Designing a nanobody against ribosomal protein uL22

The target is uL22, a protein of the large ribosomal subunit, here from Myxococcia. The binding site spans two helical stretches, Val28 to Lys36 and Asn51 to Glu59, and continues through a loop to Ala65 and Asp66.

Target sequence: MAQAVLRQFRESPRRLRVVAGMIRGKSVASALTILKLQQRKAAVVLTKVLNSAVANATENEKADADKLFVTRVCVDGGTVQRRFMPRAQGRANRLNRRTAHITVVVDLPEE

Starting nanobody: QVQLQESGGGLVQAGGSLRLSCAASGNISGSIRNGWYRQAPGKEREFVAAIYLFGFTRYADSVKGRFTISRDNAKNTVYLQMNSLKPEDTAVYYCASGSTNYWGQGTQVTVSS

Backbone model:
């Protein structure tokens, strides 16, 4: 079993969870193909996290990359980041921006 | 299984460059991972570089910044560009796919001081 975690990504957990659901339980090959076909920011970041999990499995656990499955994808809420948005007439607004924590776990099939 | 044949090794002076090639008999774009490993005399085979589907790459710390792995799916070939070579890079270099059960004979790289 190997995993990768990305913390405080500047995207809402809801948008990430849509794409996470598409790859949960898939082979790594299928998951990467699904993500490549998505033209969303969430798919780009999930691809990066998935590739890191696969590299950890192959480098640290010597697993065969072609046999790995996405066994878990977790998207948790991160801290809310405050932002200023300039307005006409010189006033600034504060906007709350959501962040998320992303965890991808890969493992070999159960026997 | 993908059958792999390494080429491009040789003798080079320190600071020089070589480009290794790994020709595959199967569809290399179907494999999640292709990698290069090396083995110096009297040492264990060690990881050098890997390329994953859609261009994600990983490198051993000892070669990071000097070596570049790439893949040409149209030519069914994986490359290792080796720059700023050092005598410590002297080894037999092996290409591998997602399975490590099949290795070619390797290609010798010798870096003279």
């Amino acid at each position: 079993m190997a995993q990768a975690v990305l913390r405080q990504f500047r995207e809402s957990p809801r948008r990430l969870r849509v794409v996470a659901g598409m790859i949960r339980g898939k082979s790594v090959a299928s998951a990467l193909t699904i993500l490549k076909l998505q033209q969303r920011k969430a798919a780009v970041v999930l691809t990066k996290v998935l590739n890191s999990a696969v590299a950890n499995a192959t480098e640290n656990e010597k697993a065969d990359a072609d046999k790995l499955f996405v066994t878990r994808v977790c998207v948790d809420g991160g801290t809310v980041q405050r932002r200023f948005m300039p307005r006409a007439q010189g006033r600034a607004n504060r906007l709350n921006r959501r962040t998320a924590h992303i965890t991808v776990v890969v493992d070999l099939p159960e026997e | 299984q993908v059958q792999l044949q390494e080429s491009g090794g040789g003798l080079v002076q320190a600071g020089g460059s070589l480009r290794l090639s790994c020709a595959a008999s199967g569809n290399i774009s179907g494999s999640i991972r292709n990698g290069w490993y090396r083995q110096a005399p009297g040492k264990e085979r060690e990881f050098v570089a890997a390329i994953y589907l859609f261009g994600f790459t990983r490198y051993a710390d000892s070669v990071k910044g000097r070596f570049t792995i790439s893949r040409d799916n149209a030519k069914n070939t994986v490359y290792l560009q080796m720059n700023s070579l050092k005598p410590e890079d002297t080894a037999v270099y092996y290409c591998a796919s997602g399975s490590t059960n099949y290795w070619g004979q390797g290609t010798q790289v010798t870096v003279s001081s």

All structures and binding effects described here are computed predictions rather than measurements. Residues are numbered sequentially along each chain, with no antibody numbering scheme. Mutations are always in the nanobody, and each mutant is built on and compared with the reference, the best design so far.

1. What do Leu53Ile and Phe56Gly do in CDR2? Leu53 rests against target Leu32, and Phe56 against target Asn51. Predicted affinity is lower, and the mutant cannot be placed reliably. Glycine removes an entire ring from the interface, a plausible cost, though the reshaped side chain at 53 may matter too.

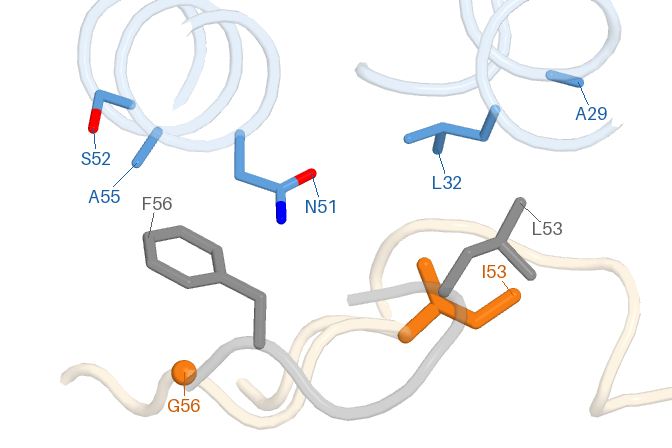
Leu53Ile and Phe56Gly near target Leu32 and Asn51, with old side chains gray, new ones orange and target residues blue. Only one of the repeated predictions is pictured each time, with dashes for its possible hydrogen bonds; the discussion ignores those that don't recur across predictions.

2. How do Phe54Leu and Arg58Thr fare? Phe54 covers target Leu32, Thr33 and Lys36, while Arg58 lies against target Ala55. The pair is expected to reduce affinity. The binding geometry is uncertain, but both replacements are smaller and may fall short of the helices.

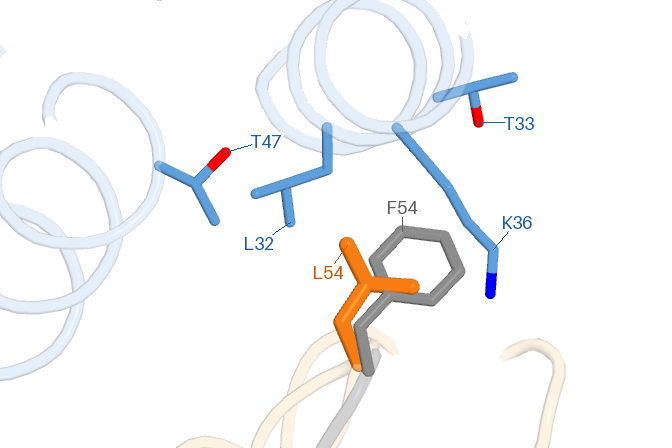
Phe54Leu beside target Leu32, Thr33 and Lys36.

3. What about larger rings, with Tyr52Trp and Leu53Phe? Tyr52 contacts target Val54 and Ala55 and hydrogen-bonds to Thr58, while Leu53 meets target Leu32. This mutant scores below the reference and has no dependable pose. Tryptophan lacks tyrosine's hydroxyl, so that hydrogen bond may be lost.

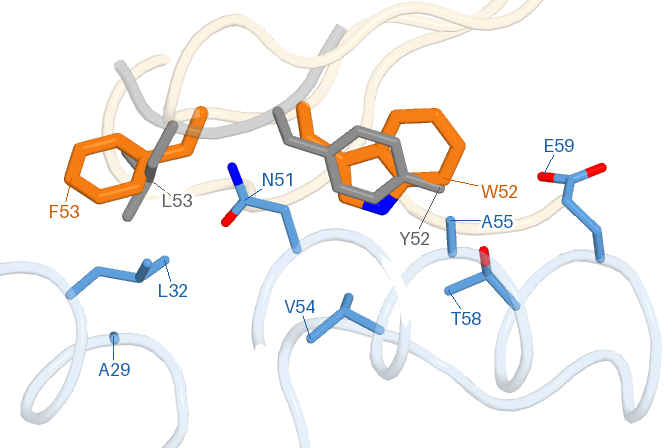
Tyr52Trp and Leu53Phe with target Leu32, Val54, Ala55 and Thr58.

4. What happens with Arg33Met and Leu53Trp? Arg33, in CDR1, leans on target Thr58 and Ala65, and Leu53 touches only target Leu32. The pair is expected to enhance affinity and becomes the reference. Trp53 reaches both Ala29 and Leu32 of the target, while Met33 only grazes arginine's former partners. Elsewhere, Phe47 meets target Glu59, Arg58 hydrogen-bonds to target Asn56, and Phe54 leaves target Thr33. Broader hydrophobic coverage by tryptophan may help, but neither mutation is tested alone.

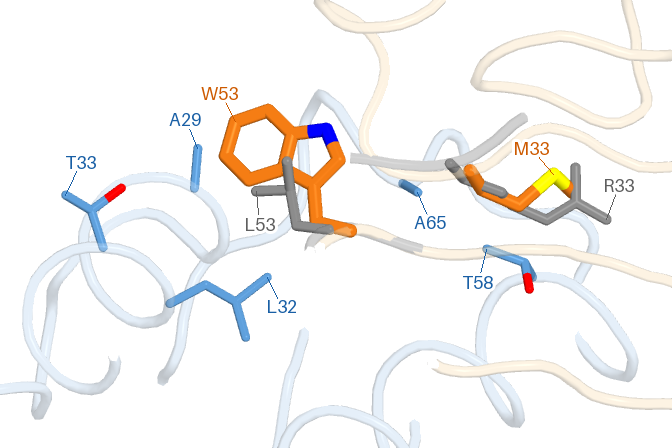
Leu53Trp and Arg33Met with target Ala29, Leu32, Thr58 and Ala65.

5. What comes of adding polar groups through Gly30Asn and Phe56Tyr? Gly30 has no lasting target contact, and Phe56 sits against target Asn51. Predicted affinity is lower. Asn30 brushes target Asp66, and Tyr56 contacts both Asn51 and Ser52 of the target, so the contacts do not explain the decline.

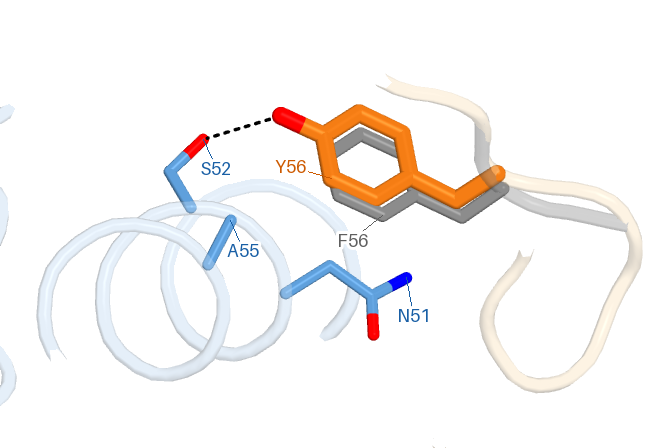
Phe56Tyr beside target Asn51, Ser52 and Ala55.

6. How does the interface respond to Ile32Leu and Phe54Trp? Ile32 nestles among target Val28, Ala29 and Ala65, its backbone hydrogen-bonded to Asp66. Phe54 contacts target Leu32 and Lys36. The mutant scores far below the reference, with no reliable placement. Both positions stay hydrophobic, which suggests that shape matters at one or both.

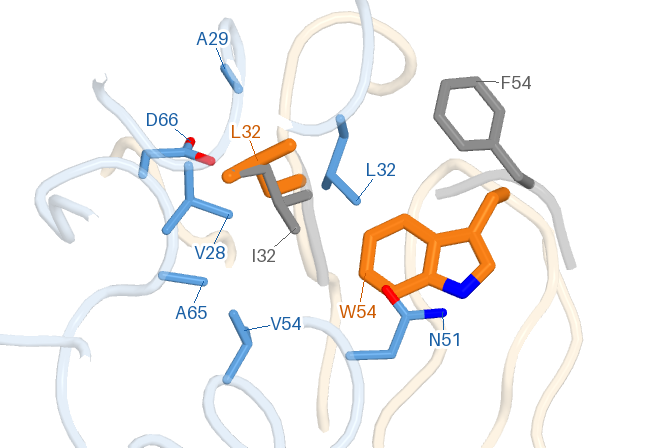
Ile32Leu and Phe54Trp with target Val28, Ala29, Leu32 and Ala65.

7. What is the effect of Thr57Ile in CDR2 and Asn101Ser in CDR3? Neither original residue holds a steady contact with the target. Predicted affinity is much higher, and both mutations join the reference. The new residues also stay off the target, but Arg45 gains a backbone hydrogen bond to target Lys62, while Arg58 loses its bond to target Asn56. Direct contacts do not explain the gain, which may come from how the loops are held.

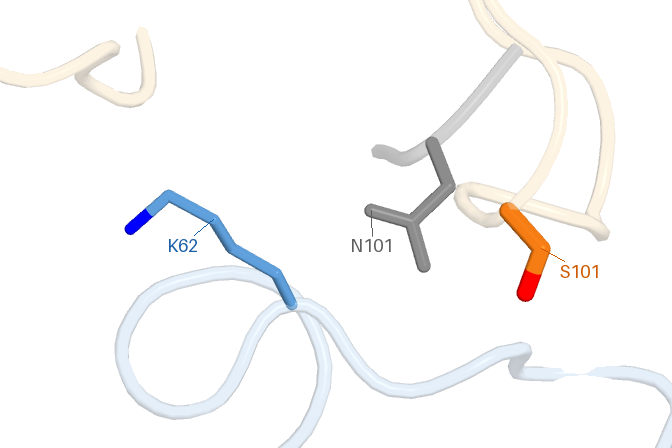
Asn101Ser shown with target Lys62.

8. What if Ile32Leu is paired with Phe56Gln? Ile32 occupies the target's Val28, Ala29 and Ala65 patch, and Phe56 now lies across target Asn51 and Ala55. These mutations are expected to reduce affinity sharply. Leu32 in the nanobody keeps all of isoleucine's contacts, whereas Gln56 only skims target Asn51. The missing ring is a likely cause, though leucine may contribute.

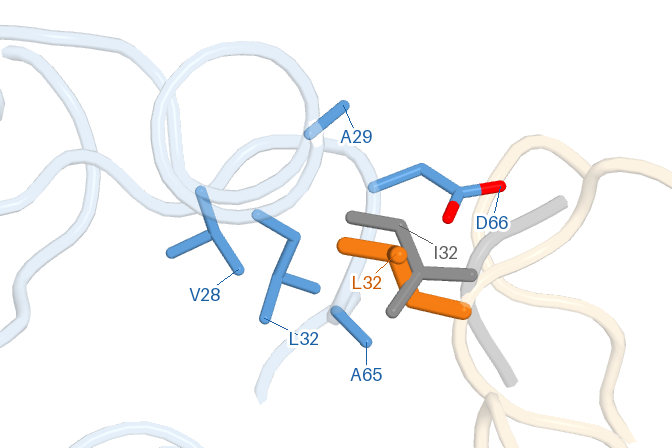
Ile32Leu among target Val28, Ala29, Ala65 and Asp66.

9. Where do Tyr52Val and Gly98Ala lead? Tyr52 contacts target Val54, Ala55 and Thr58, and Gly98 in CDR3 forms a backbone-to-backbone hydrogen bond with target Ala65. The mutant scores far below the reference, and its pose is unresolved. Valine has neither ring nor hydroxyl, and even a methyl group at 98 might disturb the close backbone approach.

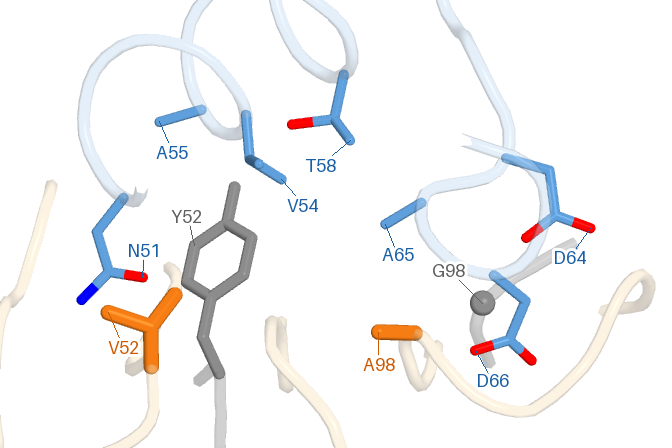
Tyr52Val and Gly98Ala with target Val54, Ala55, Thr58 and Ala65.

10. What do Gly98Asp and Thr100Ile do to CDR3? Gly98 bonds to the backbone of target Ala65, and Thr100 to that of target Lys62. Predicted affinity is much lower, with no trustworthy pose. Isoleucine cannot replace threonine's hydroxyl, and aspartate may be repelled by target Asp64 and Asp66.

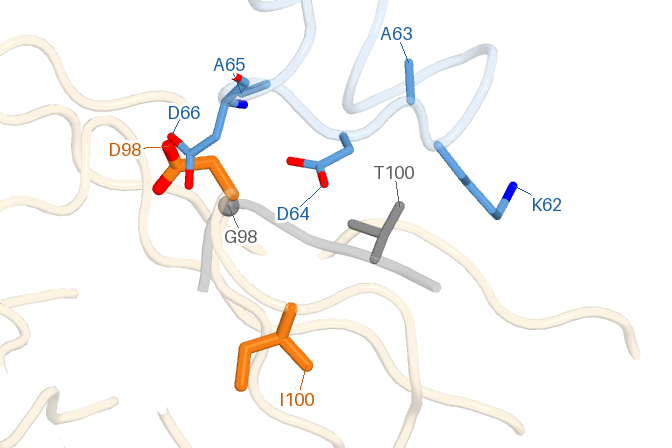
Gly98Asp and Thr100Ile overlaid on the reference pose, near target Lys62 through Asp66.

11. How do Arg58Lys and Gly98Trp compare with the reference? Arg58 now lies along target Ala55 and Glu59 and forms a salt bridge with the latter, while Gly98 pairs with target Ala65. The mutant scores far below it and cannot be positioned with confidence. Lysine keeps the charge, so tryptophan's bulk is the more obvious suspect, although arginine's reach could also count.

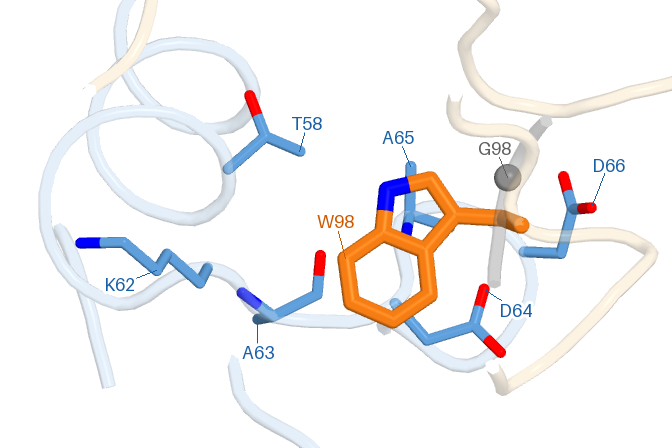
Gly98Trp overlaid on the reference pose, near target Asp64, Ala65 and Asp66.

12. What about small polar residues, with Tyr52Ser and Arg58Asn? Tyr52 hydrogen-bonds to target Thr58, Arg58 pairs with target Glu59, and both touch target Ala55. A large loss of affinity is predicted, and no clear pose emerges. Serine is probably too short to stand in for tyrosine, and asparagine cannot form a salt bridge.

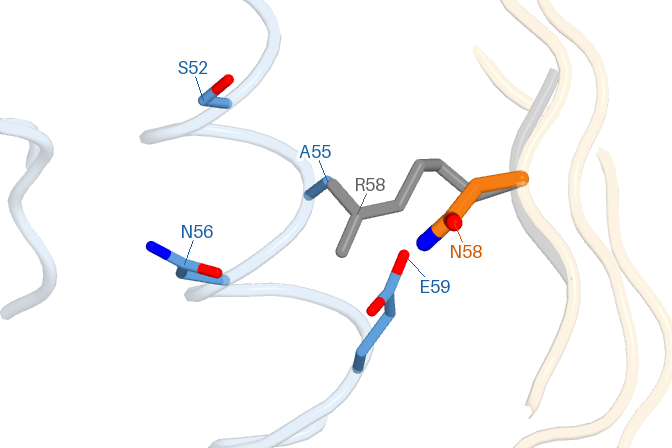
Arg58Asn overlaid on the reference pose, near target Ala55 and Glu59.

13. What follows from Phe56Glu and Arg58Phe? Phe56 covers target Asn51 and Ala55, and Arg58 supplies the charge opposite target Glu59. Predicted affinity is far lower, and the placement is uncertain. Together the mutations remove a positive charge and add a negative one, probably a poor match for a helix carrying glutamate.

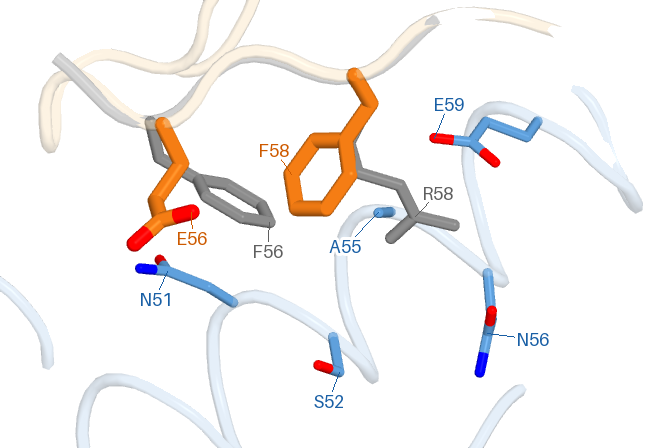
Arg58Phe and Phe56Glu overlaid on the reference pose, near target Asn51, Ala55 and Glu59.

14. And Phe56Glu with Ser97Gly? Phe56 rests on target Asn51 and Ala55, while Ser97 lightly touches target Asp66. This pair is expected to reduce affinity greatly. Glu56 makes only slight contact with target Asn51, and Gly97 has no steady partner. As with glutamine, a flexible polar chain seems a poor substitute for the ring, though glycine may also loosen CDR3.

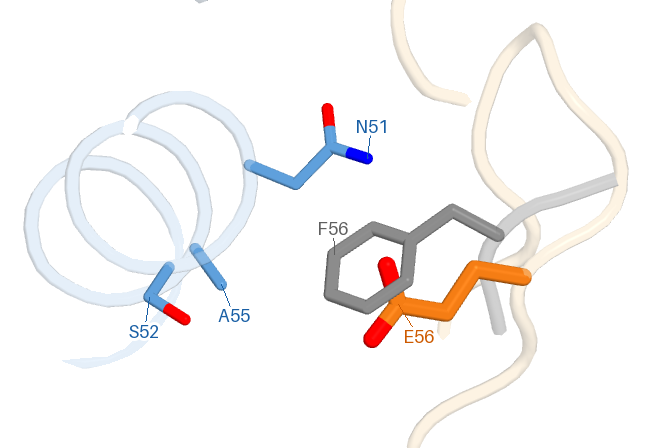
Phe56Glu beside target Asn51, Ser52 and Ala55.

15. What changes with Met33Leu and Gly98His? Met33 grazes target Thr58 and Ala65, and Gly98 hydrogen-bonds to the Ala65 backbone. The mutant scores far below the reference and lacks a convincing pose. Histidine may crowd the backbone pairing, but an effect of leucine cannot be excluded.

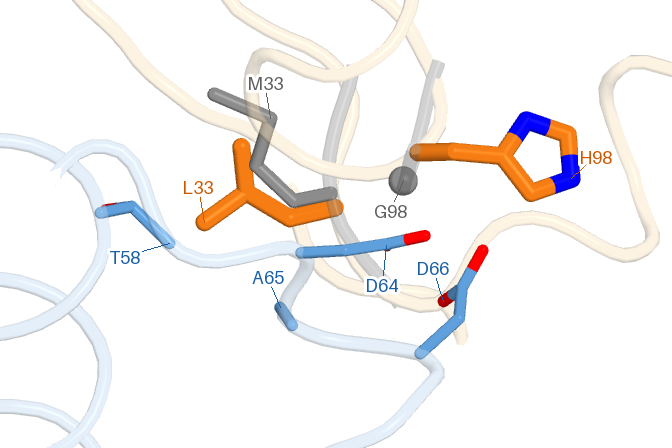
Gly98His and Met33Leu near target Thr58, Ala65 and Asp66.

16. How do Ile32Pro and Ser97Thr play out? Ile32 contacts target Val28, Ala29 and Ala65 and bonds through its backbone to Asp66, which Ser97 just reaches. Predicted affinity is much lower. Pro32 touches only target Ala65 and Asp66, Thr97 has no stable contact, and Ser31 loses its hydrogen bond to target Asp66. Trp53 gains target Val28 and Phe54 gains target Thr47, apparently too little compensation. Proline has no backbone NH to donate, which probably helps undo the hold on Asp66.

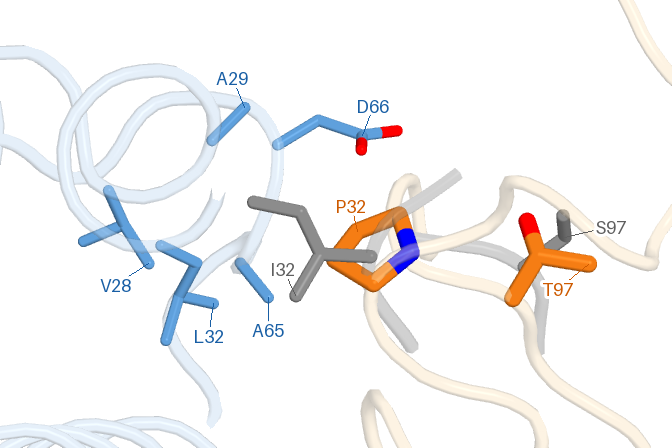
Ile32Pro and Ser97Thr with target Val28, Ala29, Ala65 and Asp66.

17. What do Arg58His and Gly98Ser bring? Arg58 makes the salt bridge to target Glu59, and Gly98 the backbone bond to target Ala65. A steep drop in affinity is expected, with the pose left in doubt. Histidine is shorter than arginine and mostly uncharged, and serine may strain a backbone shape suited to glycine.

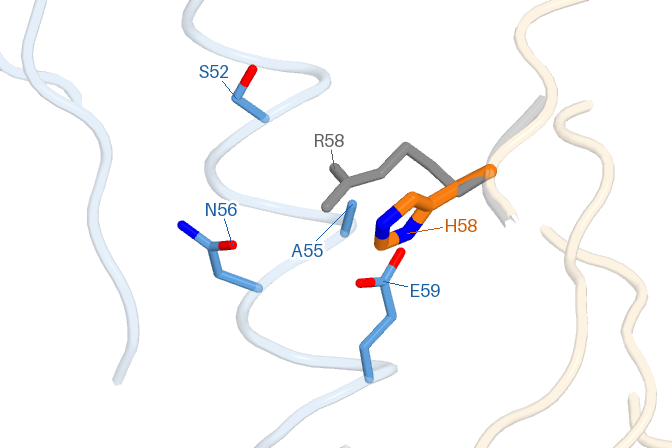
Arg58His overlaid on the reference pose, near target Ala55 and Glu59.

18. What about the neighbors Gly98Asn and Ser99Thr? The original residues use their backbones to bond to target Ala65 and Asp64, respectively. The mutant scores far below the reference. Asn98 keeps the Ala65 bond and touches target Asp66, while Thr99 contacts and hydrogen-bonds to target Asp64. Phe56, Arg58 and Thr100 add contacts with target Ser52, Asn56 and Lys62, respectively. However, Ser31 and Ile32 both lose their hydrogen bonds to target Asp66, suggesting that the bulkier CDR3 disturbs CDR1's grip.

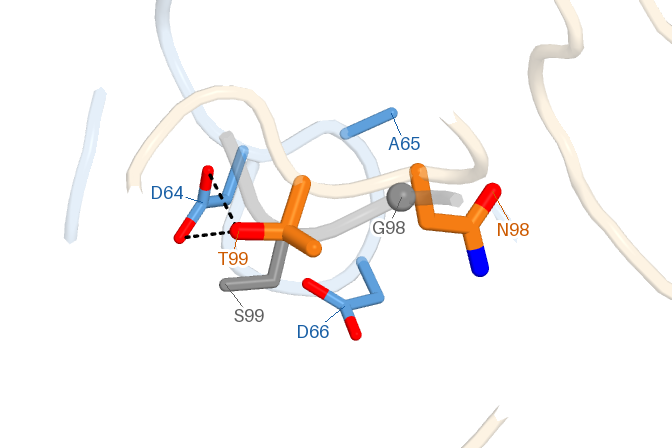
Gly98Asn and Ser99Thr beside target Asp64, Ala65 and Asp66.

19. How do Arg58Gly and Gly98Phe turn out? Arg58 engages target Ala55 and Glu59, and Gly98 sits against the backbone of target Ala65. Predicted affinity is far lower, with no reliable model of the complex. One mutation deletes the salt bridge and the other puts a ring where space appears tight, so either could be responsible.

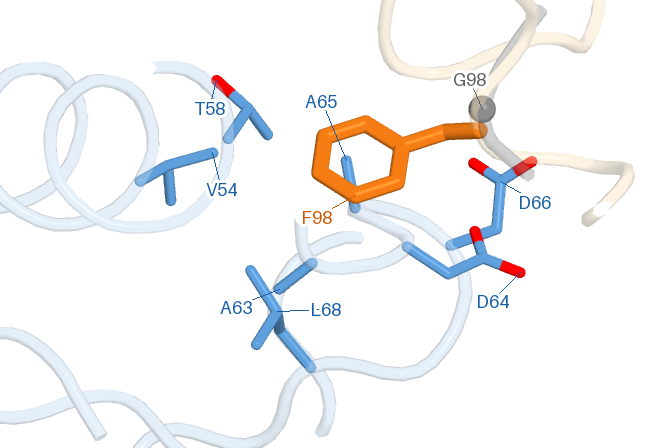
Gly98Phe overlaid on the reference pose, near target Asp64, Ala65 and Asp66.

The best design is mutant 7, carrying Arg33Met, Leu53Trp, Thr57Ile and Asn101Ser. It scores far above the starting nanobody, with moderate confidence in the modelled interface.

Final nanobody: QVQLQESGGGLVQAGGSLRLSCAASGNISGSIMNGWYRQAPGKEREFVAAIYWFGFIRYADSVKGRFTISRDNAKNTVYLQMNSLKPEDTAVYYCASGSTSYWGQGTQVTVSS

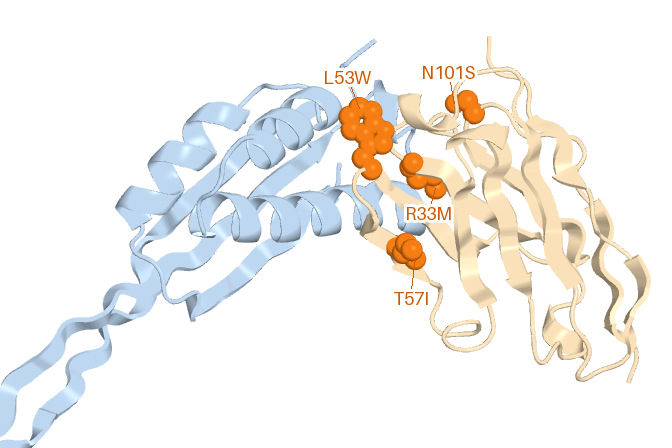
The final complex, with the target pale blue, the nanobody pale orange and the mutated side chains as orange spheres.

What does this target want? Because every mutant changes two positions, single-residue preferences are inferences. Along the helices, the predictions favor hydrophobic and aromatic side chains: Ile32 against target Val28, Ala29 and Ala65, Trp53 against target Ala29 and Leu32, Phe54 against target Leu32 and Lys36, and Phe56 against target Asn51 and Ala55. Tyr52 adds a hydroxyl for target Thr58, and Arg58 a long, positive side chain for target Glu59.

Around the target's loop, they favor small residues and hydrogen bonds: Ser31 and the Ile32 backbone to target Asp66, and Gly98, Ser99 and Thr100 to target Ala65, Asp64 and Lys62. Framework residues Tyr37, Arg45 and Phe47 complete the interface at target Thr58, Lys62 and Glu59. Met33, Ile57 and Ser101 are worth keeping despite little or no direct contact. The predictions argue against any side chain at 98, proline at 32, polar replacements at 56, and giving up Tyr52 or Arg58.